# Mutating a nanobody against a DUF2397 family protein

A lysine on one helix of the target, a DUF2397 family protein from Halobacillus yeomjeoni, was met by the starting nanobody with a salt bridge, a backbone hydrogen bond and nonpolar packing all at once. Every structure and outcome described here was computed, so each is plausible but untested by experiment.

Target sequence: MNGIRKPLLQETLYLCTDQWVYRVIIHYCYKRYKGSDGYVSPEELLEYLQGTEEFENYSLEEVEHDLKALELLGNLVSTNEQHETQESGSKSEVRYKVSEVTVGFQKVIERLESTKLEKHAI

Starting nanobody: QVQLQESGGGLVQAGGSLRLSCAKSGRYSIHLDMGWFRQAPGKEREFVAAIFWIGGDTNYADSVKGRFTILRDKGMNTAYLQMNSLEPEDTAVYYCAAANALEFREKDVDFWGQGTQVTVSS

Structure prediction before any mutation:
């Protein structure tokens, strides 16, 4: 019963925030998780974002800030926390993957969106 | 606006090899995942292989594992399907496909190539 009473406040914010780039980032990291490695570098994410019209001008600095914010919210985990004490920033070897709770959210969302698309196609 | 240009099919004897190519063009094509489906006469179109464009992960249908290899050249924005140890059952029209989806399923394909005939004679 304890798990039922505990709210997931921070980890749910990406689902409802006006900062919708967080949902794009989580979507990409979840896609990577379903693949094989599961870890995403800031440079890889930037390459993905810049391939879209909406984020064509996104910067590596913005990506790194967003990844760190999502880590602090509990949506991502990083590969090496010891490197996080250095202010080398933009070329850090730190990589990120979706946290277990975020994988759970994304599995539910994936299932729900698949069901809605099938019903709306009729 | 995204276009797929296929090449490389033809007639080959059983045990032989062929290599299919598919180049994508268009401003927002670079990050699309790529793959192939095939359709034999009288059968439904089926998945063959896919590659996650940025991350490089690959996925194969069980019937082609160990015989087919999907490769990418990011600089040429082109995917290749190397088909070895071909069998008469591999005879089909092969369709290049591009998608930006969590899984590379036929219903989620955004762009299709024109199709390339592959014929494997005994």
């Amino acid at each position: 019963m304890n798990g039922i009473r505990k709210p997931l406040l921070q980890e749910t914010l990406y689902l409802c925030t006006d900062q919708w780039v967080y949902r794009v980032i989580i979507h990409y990291c979840y896609k990577r998780y379903k693949g094989s490695d599961g870890y995403v570098s800031p440079e890889e994410l930037l390459e993905y974002l810049q391939g879209t019209e909406e984020f064509e001008n996104y910067s590596l600095e913005e990506v790194e800030h967003d990844l760190k914010a999502l880590e602090l919210l509990g949506n991502l985990v990083s590969t090496n926390e010891q490197h996080e004490t250095q202010e080398s920033g933009s070329k850090s070897e730190v990589r990120y993957k979706v946290s277990e709770v975020t994988v759970g959210f994304q599995k539910v969302i994936e299932r729900l969106e698949s069901t809605k698309l099938e019903k709306h196609a009729i | 606006q995204v276009q797929l240009q296929e090449s490389g099919g033809g007639l080959v004897q059983a045990g032989g090899s062929l290599r299919l190519s598919c180049a994508k063009s268009g401003r927002y094509s670079i990050h699309l995942d790529m793959g192939w489906f095939r359709q034999a006469p009288g059968k439904e179109r089926e998945f063959v292989a896919a590659i996650f464009w940025i991350g490089g992960d690959t996925n194969y249908a069980d019937s082609v594992k160990g015989r087919f290899t999907i490769l990418r050249d990011k600089g040429m924005n082109t995917a290749y399907l190397q088909m070895n140890s071909l069998e008469p059952e591999d005879t089909a029209v092969y369709y290049c496909a591009a998608a930006n989806a969590l899984e590379f399923r036929e219903k989620d394909v955004d762009f299709w190539g024109q199709g390339t005939q592959v014929t494997v004679s005994s």

Residues are numbered sequentially along each chain, not by an antibody scheme. That lysine, target Lys31, touched binder Asp33 in CDR1 and Ala101 and Leu102 in CDR3. Each variant was built on and compared with the working design, the best so far. All mutations were in the binder.

## 1. Positions 52 and 102

Changing phenylalanine 52 to leucine and leucine 102 to glutamate lowered predicted affinity. Phe52 in CDR2 had only grazed target Lys31, while Leu102 had rested against target His27, Tyr30, Lys31 and Glu110. A new negative charge near Glu110 may have been unwelcome, but the variant could not be placed reliably, and neither mutation was kept.

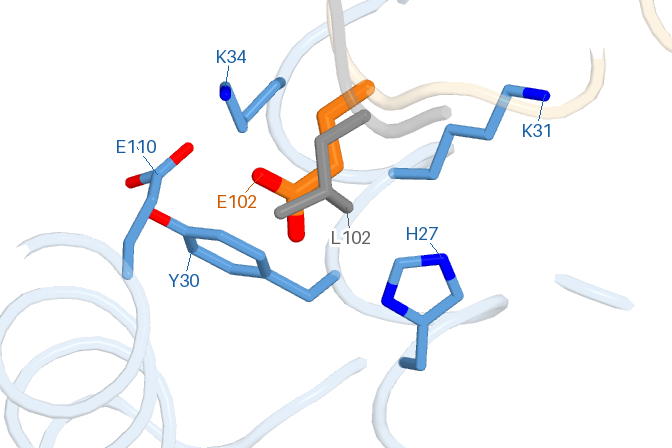
Leucine 102 to glutamate near target His27, Tyr30, Lys31 and Glu110, with the old side chain gray, the new one orange and the target's residues blue. These views use one predicted model apiece and draw its polar contacts as dashes; a bond that most other predictions lack is treated as absent in the text.

## 2. Positions 57 and 101

With aspartate 57 changed to tryptophan and alanine 101 to leucine, the nanobody was predicted to bind worse. Asp57 in CDR2 had formed a salt bridge with target Arg32 and a hydrogen bond with Ser36, and Ala101 had bonded to target Lys31 through its backbone. Either larger side chain might have crowded the site, though no dependable arrangement emerged to show it. Both were dropped.

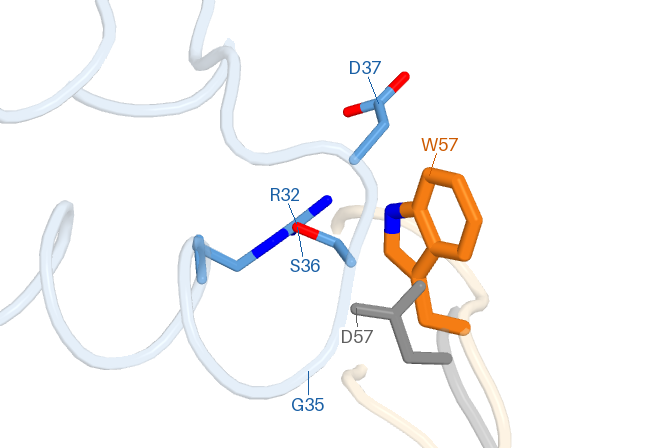
Aspartate 57 to tryptophan beside target Arg32, Ser36 and Asp37.

## 3. Position 52

Phenylalanine 52 to arginine gave a variant predicted to bind more weakly. Its position on the target was uncertain, but a positive charge beside target Lys31 and Arg32 would plausibly be repelled. Phe52 stayed.

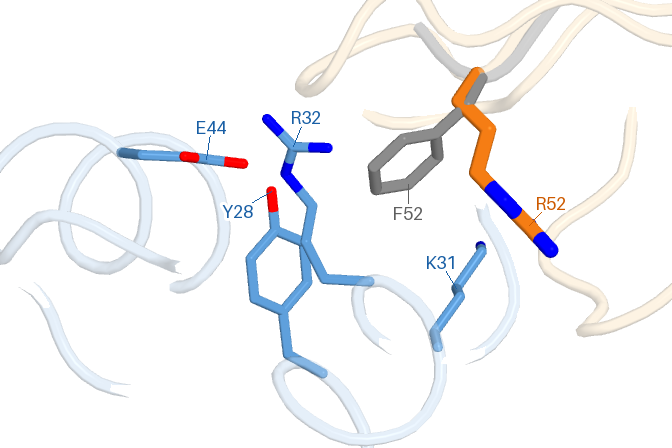
Phenylalanine 52 to arginine, overlaid on the earlier design's pose near target Lys31, Arg32 and Glu44.

## 4. Positions 30 and 102

When isoleucine 30 became leucine and leucine 102 became valine, predicted affinity rose. Ile30 in CDR1 had made no lasting contact, whereas Leu30 brushed target Gly51. Val102 kept target Tyr30 and Lys31, traded His27 and Glu110 for Lys34, and may have let CDR3 settle differently, since the backbone of binder Asn100 now bonded to target His27. Binder His31 and Asp57 also gained packing. The two mutations entered the working design, their separate effects unknown.

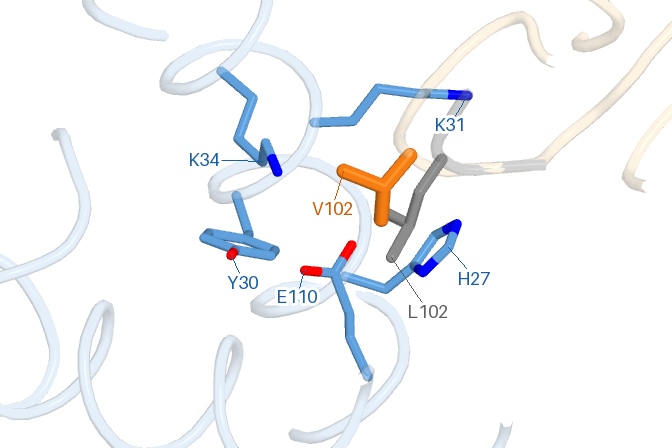
Leucine 102 to valine among target His27, Tyr30, Lys31, Lys34 and Glu110.

## 5. Positions 57 and 100

Replacing aspartate 57 with alanine and asparagine 100 with alanine made predicted affinity fall sharply. Asp57 had engaged target Arg32 and Ser36, and the Asn100 side chain had hydrogen-bonded to target Lys31 and Tyr48. Methyl groups cannot supply such bonds, which may be why no convincing complex was modelled. The pair was discarded.

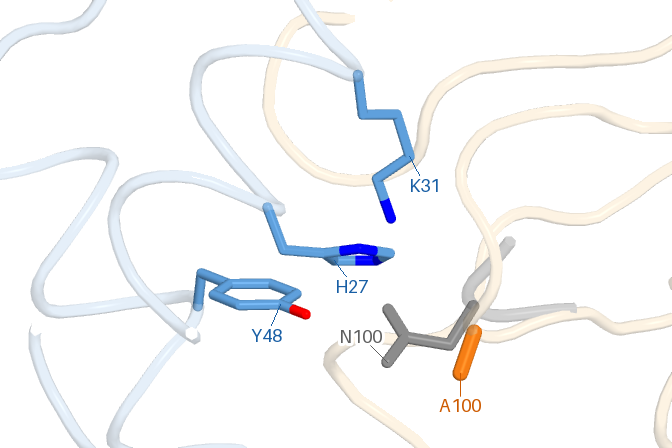
Asparagine 100 to alanine, superimposed on the earlier design's pose with target His27, Lys31 and Tyr48.

## 6. Position 100

The variant changing asparagine 100 to aspartate was predicted to bind more tightly. Asp100 still hydrogen-bonded to target His27 and Tyr48 and lay against Tyr48, but the hydrogen bond to Lys31 became a salt bridge. Adding a complementary charge with almost no change in shape probably explained the gain. Asp100 was carried forward.

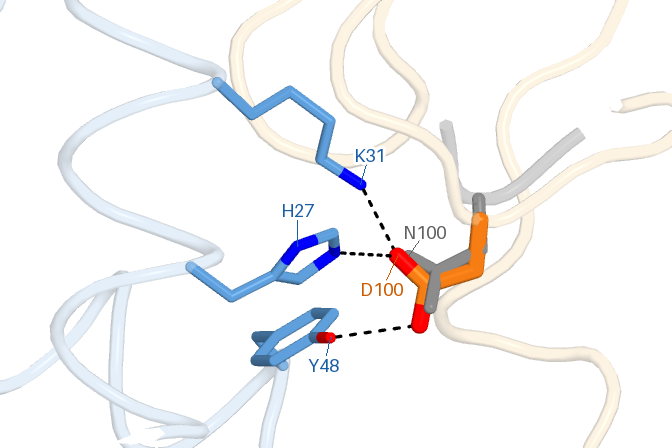
Asparagine 100 to aspartate facing target His27, Lys31 and Tyr48.

## 7. Position 55

Mutating glycine 55 to isoleucine raised predicted affinity. In CDR2, the glycine had scarcely reached target Arg32 and Glu44, while isoleucine packed against both. Charged residues have nonpolar stems, and covering them apparently outweighed the loss of the salt bridge between binder Asp57 and target Arg32. Ile55 joined the working design.

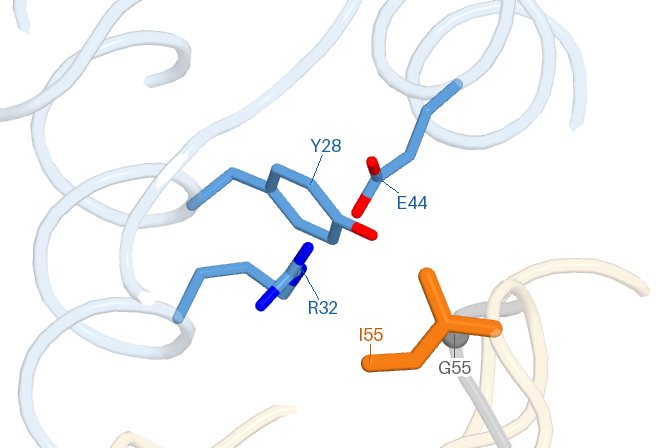
Glycine 55 to isoleucine next to target Tyr28, Arg32 and Glu44.

## 8. Positions 54 and 100

Isoleucine 54 to tyrosine, together with aspartate 100 to serine, was predicted to bind far worse. Ile54 had fitted against target Glu47 and Tyr48, where a ring might be too bulky, and serine could not retain Asp100's salt bridge to target Lys31. With the binding mode unresolved, either could have been responsible. Neither was retained.

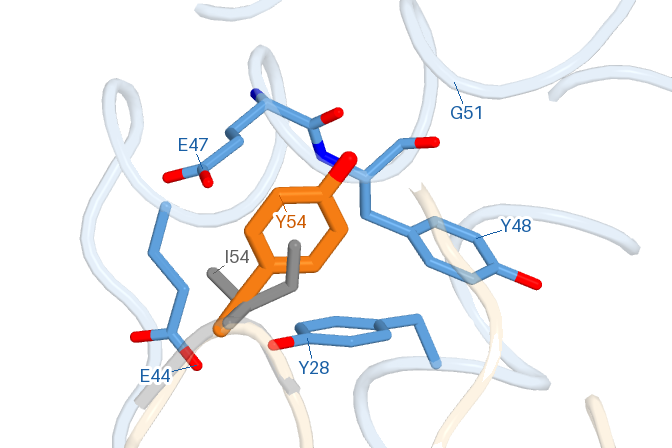
Isoleucine 54 to tyrosine, placed on the earlier design's pose near target Glu44, Glu47 and Tyr48.

## 9. Positions 28 and 52

Predicted affinity was higher after tyrosine 28 was changed to glycine and phenylalanine 52 to methionine. Binder Tyr28 had covered target Thr52, Glu53 and Glu56, hydrogen-bonding to the last, whereas Gly28 only skimmed the surface. However, binder Arg27 gained a salt bridge with target Glu53, and Leu30 formed a backbone-to-backbone hydrogen bond with target Gly51, suggesting that CDR1 had settled closer.

Met52 packed against target Lys31 and Arg32, as Phe52 had by then, and binder Asp57 lost its bond to target Ser36. Both mutations were kept, though neither could be credited alone.

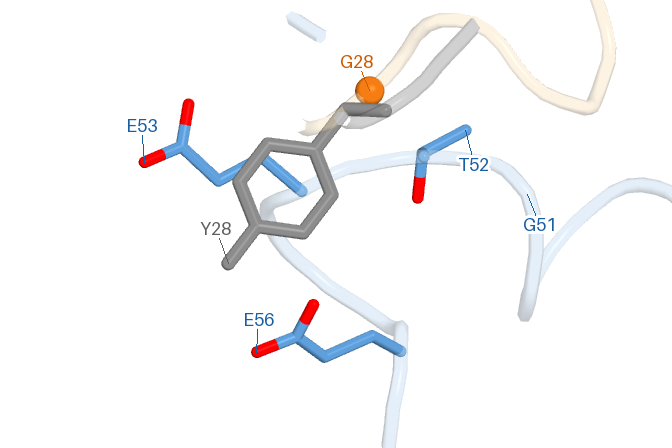
Tyrosine 28 to glycine opposite target Gly51, Thr52, Glu53 and Glu56.

## 10. Position 103

Glutamate 103 to tyrosine left predicted affinity essentially unchanged. In CDR3, a salt bridge with target Lys34 gave way to hydrogen bonds and packing with Lys34 and Glu110. The exchange seemed roughly even, and Glu103 remained.

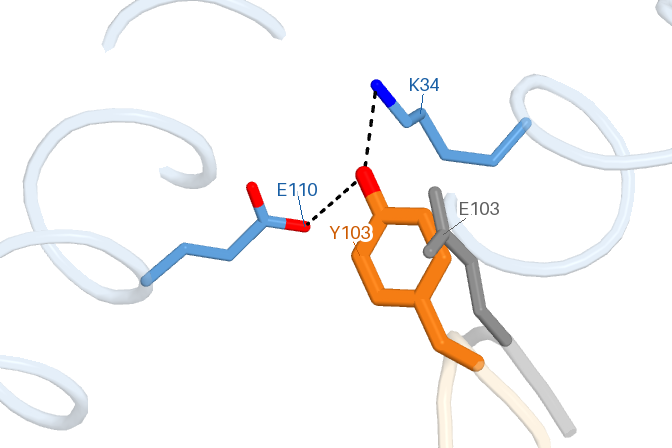
Glutamate 103 to tyrosine beside target Lys34 and Glu110.

## 11. Position 31

Substituting histidine 31 with lysine yielded a nanobody predicted to bind more weakly. The lysine still packed against target Tyr48, Gly51 and Thr52, but hydrogen-bonded to Thr52 instead of the Gly51 backbone. Binder Leu30 also lost its hold on Gly51, suggesting that the histidine helped seat its neighbor. His31 was preserved.

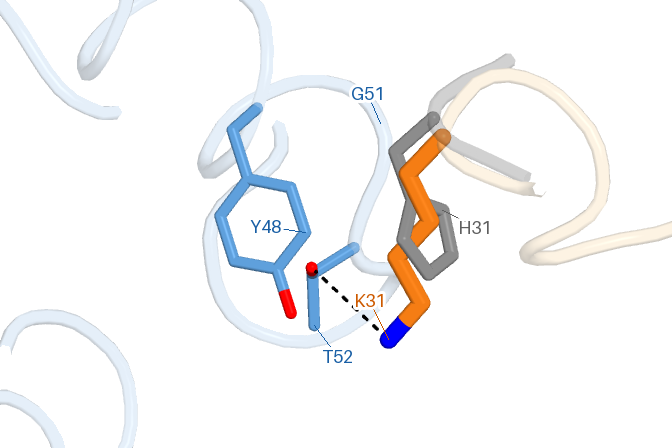
Histidine 31 to lysine against target Tyr48, Gly51 and Thr52.

## 12. Positions 28 and 109

Predicted affinity dropped steeply when glycine 28 became glutamine and valine 109 became aspartate. Like the glycine, Gln28 touched the target only lightly, but binder Leu30 lost its backbone bond to target Gly51. Position 109 in CDR3 had no persistent target contact either way, so the contacts did not fully explain so large a drop. Both mutations were set aside.

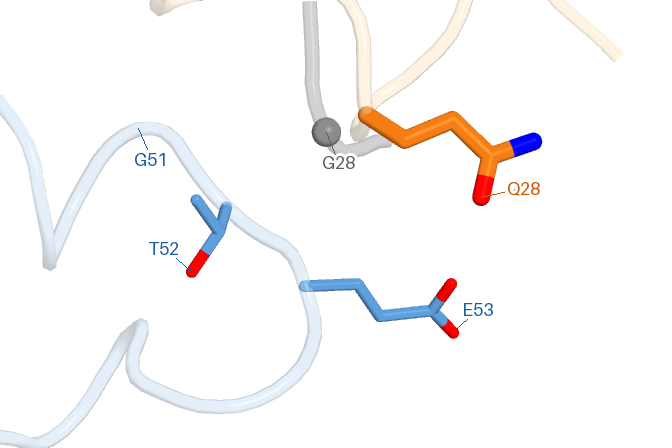
Glycine 28 to glutamine near target Gly51, Thr52 and Glu53.

## 13. Position 31

With histidine 31 mutated to leucine, the design was predicted to bind much more weakly. Leucine kept the packing against target Tyr48, Gly51 and Thr52, but its side chain could not hydrogen-bond, and binder Leu30 again let go of Gly51. Packing alone appeared insufficient here, so the histidine stayed.

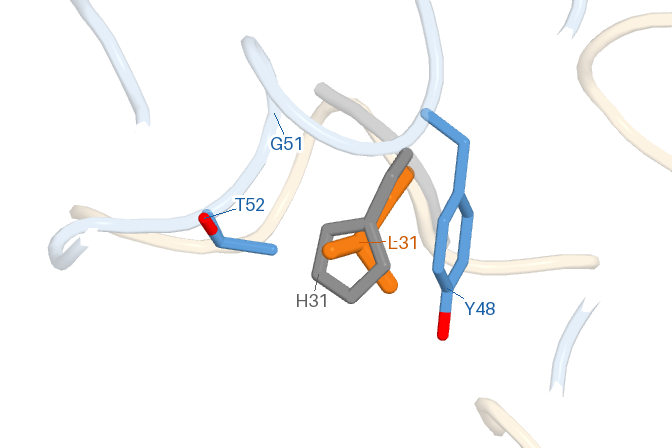
Histidine 31 to leucine alongside target Tyr48, Gly51 and Thr52.

## 14. Positions 100 and 109

Combining aspartate 100 to leucine with valine 109 to tyrosine gave far lower predicted affinity. Leucine removed the carboxylate from among target His27, Lys31 and Tyr48, a likely cost, although the tyrosine could also have disturbed CDR3. The variant found no well-defined position on the target and was dropped.

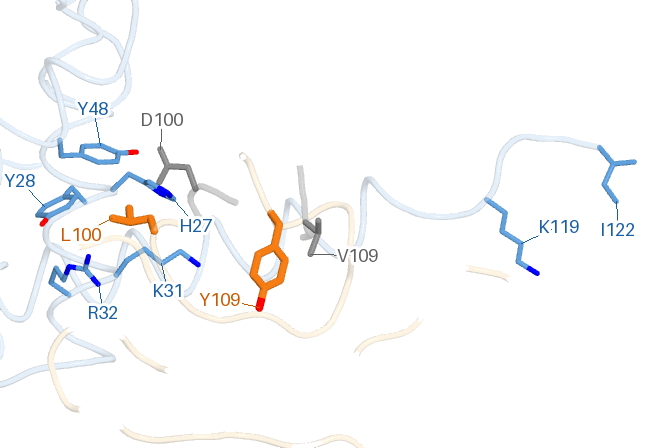
Aspartate 100 to leucine and valine 109 to tyrosine, with target His27, Lys31, Tyr48, Lys119 and Ile122.

## 15. Positions 33 and 102

Changing aspartate 33 to tyrosine and valine 102 to leucine produced a variant predicted to bind much worse. Asp33 had formed a salt bridge with target Lys31, and Val102 had rested against target Tyr30 and Lys34. Because the starting design had accommodated Leu102, the lost charge was the likelier cause, but no reliable complex confirmed this. Neither mutation was adopted.

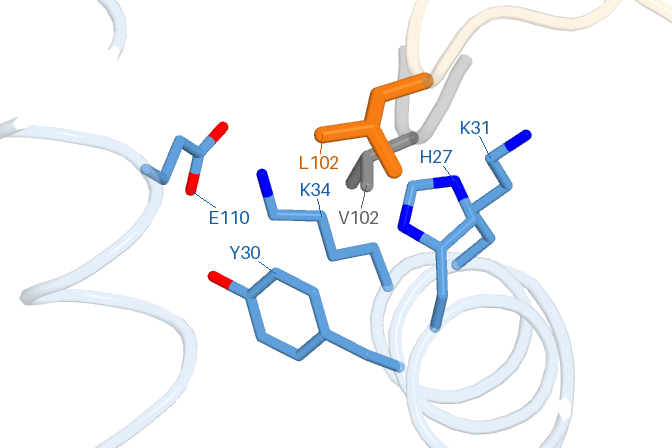
Valine 102 to leucine among target His27, Tyr30, Lys31, Lys34 and Glu110.

## The resulting design

Variant 9 was the best overall, carrying Gly28, Leu30, Met52, Ile55, Asp100 and Val102. It was predicted to bind far more tightly than the starting nanobody, with a confidently modelled interface.

Final sequence: QVQLQESGGGLVQAGGSLRLSCAKSGRGSLHLDMGWFRQAPGKEREFVAAIMWIIGDTNYADSVKGRFTILRDKGMNTAYLQMNSLEPEDTAVYYCAAADAVEFREKDVDFWGQGTQVTVSS

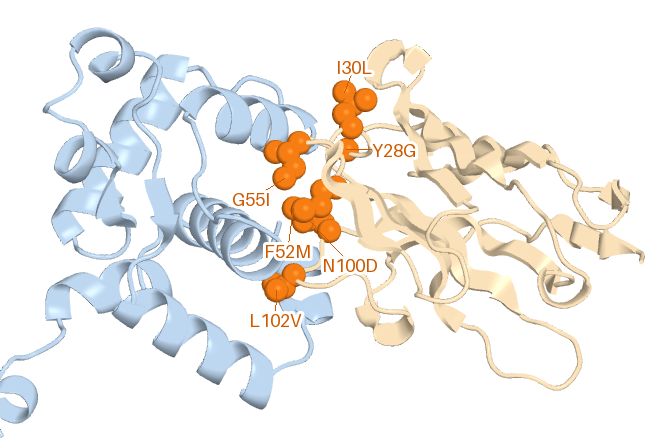
The final complex, with the target pale blue, the binder pale orange and the side chains that differ from the start as orange spheres.

## What this target wants

The predictions favored acidic side chains around target Lys31, supplied by binder Asp33 and Asp100, with Asp100 also bonding to target His27 and Tyr48. Uncharged packing surrounded them: binder Met52 on target Lys31 and Arg32, Ile55 on Arg32 and Glu44, Ile54 on Glu47 and Tyr48, and Val102 on Tyr30 and Lys34.

In CDR1, they favored His31 and the Leu30 backbone bonding to target Gly51, an arrangement seen with glycine at binder position 28. Further salt bridges joined binder Arg27 to target Glu53 and Glu56, framework Lys74 to Glu47, and Glu103 to Lys34, although tyrosine served about equally well at 103.

The clearest things to avoid were arginine at binder position 52 and lysine or leucine at 31. Removing the acid at 33 or 100 also looked costly in the predictions, though this was only ever tried alongside another mutation.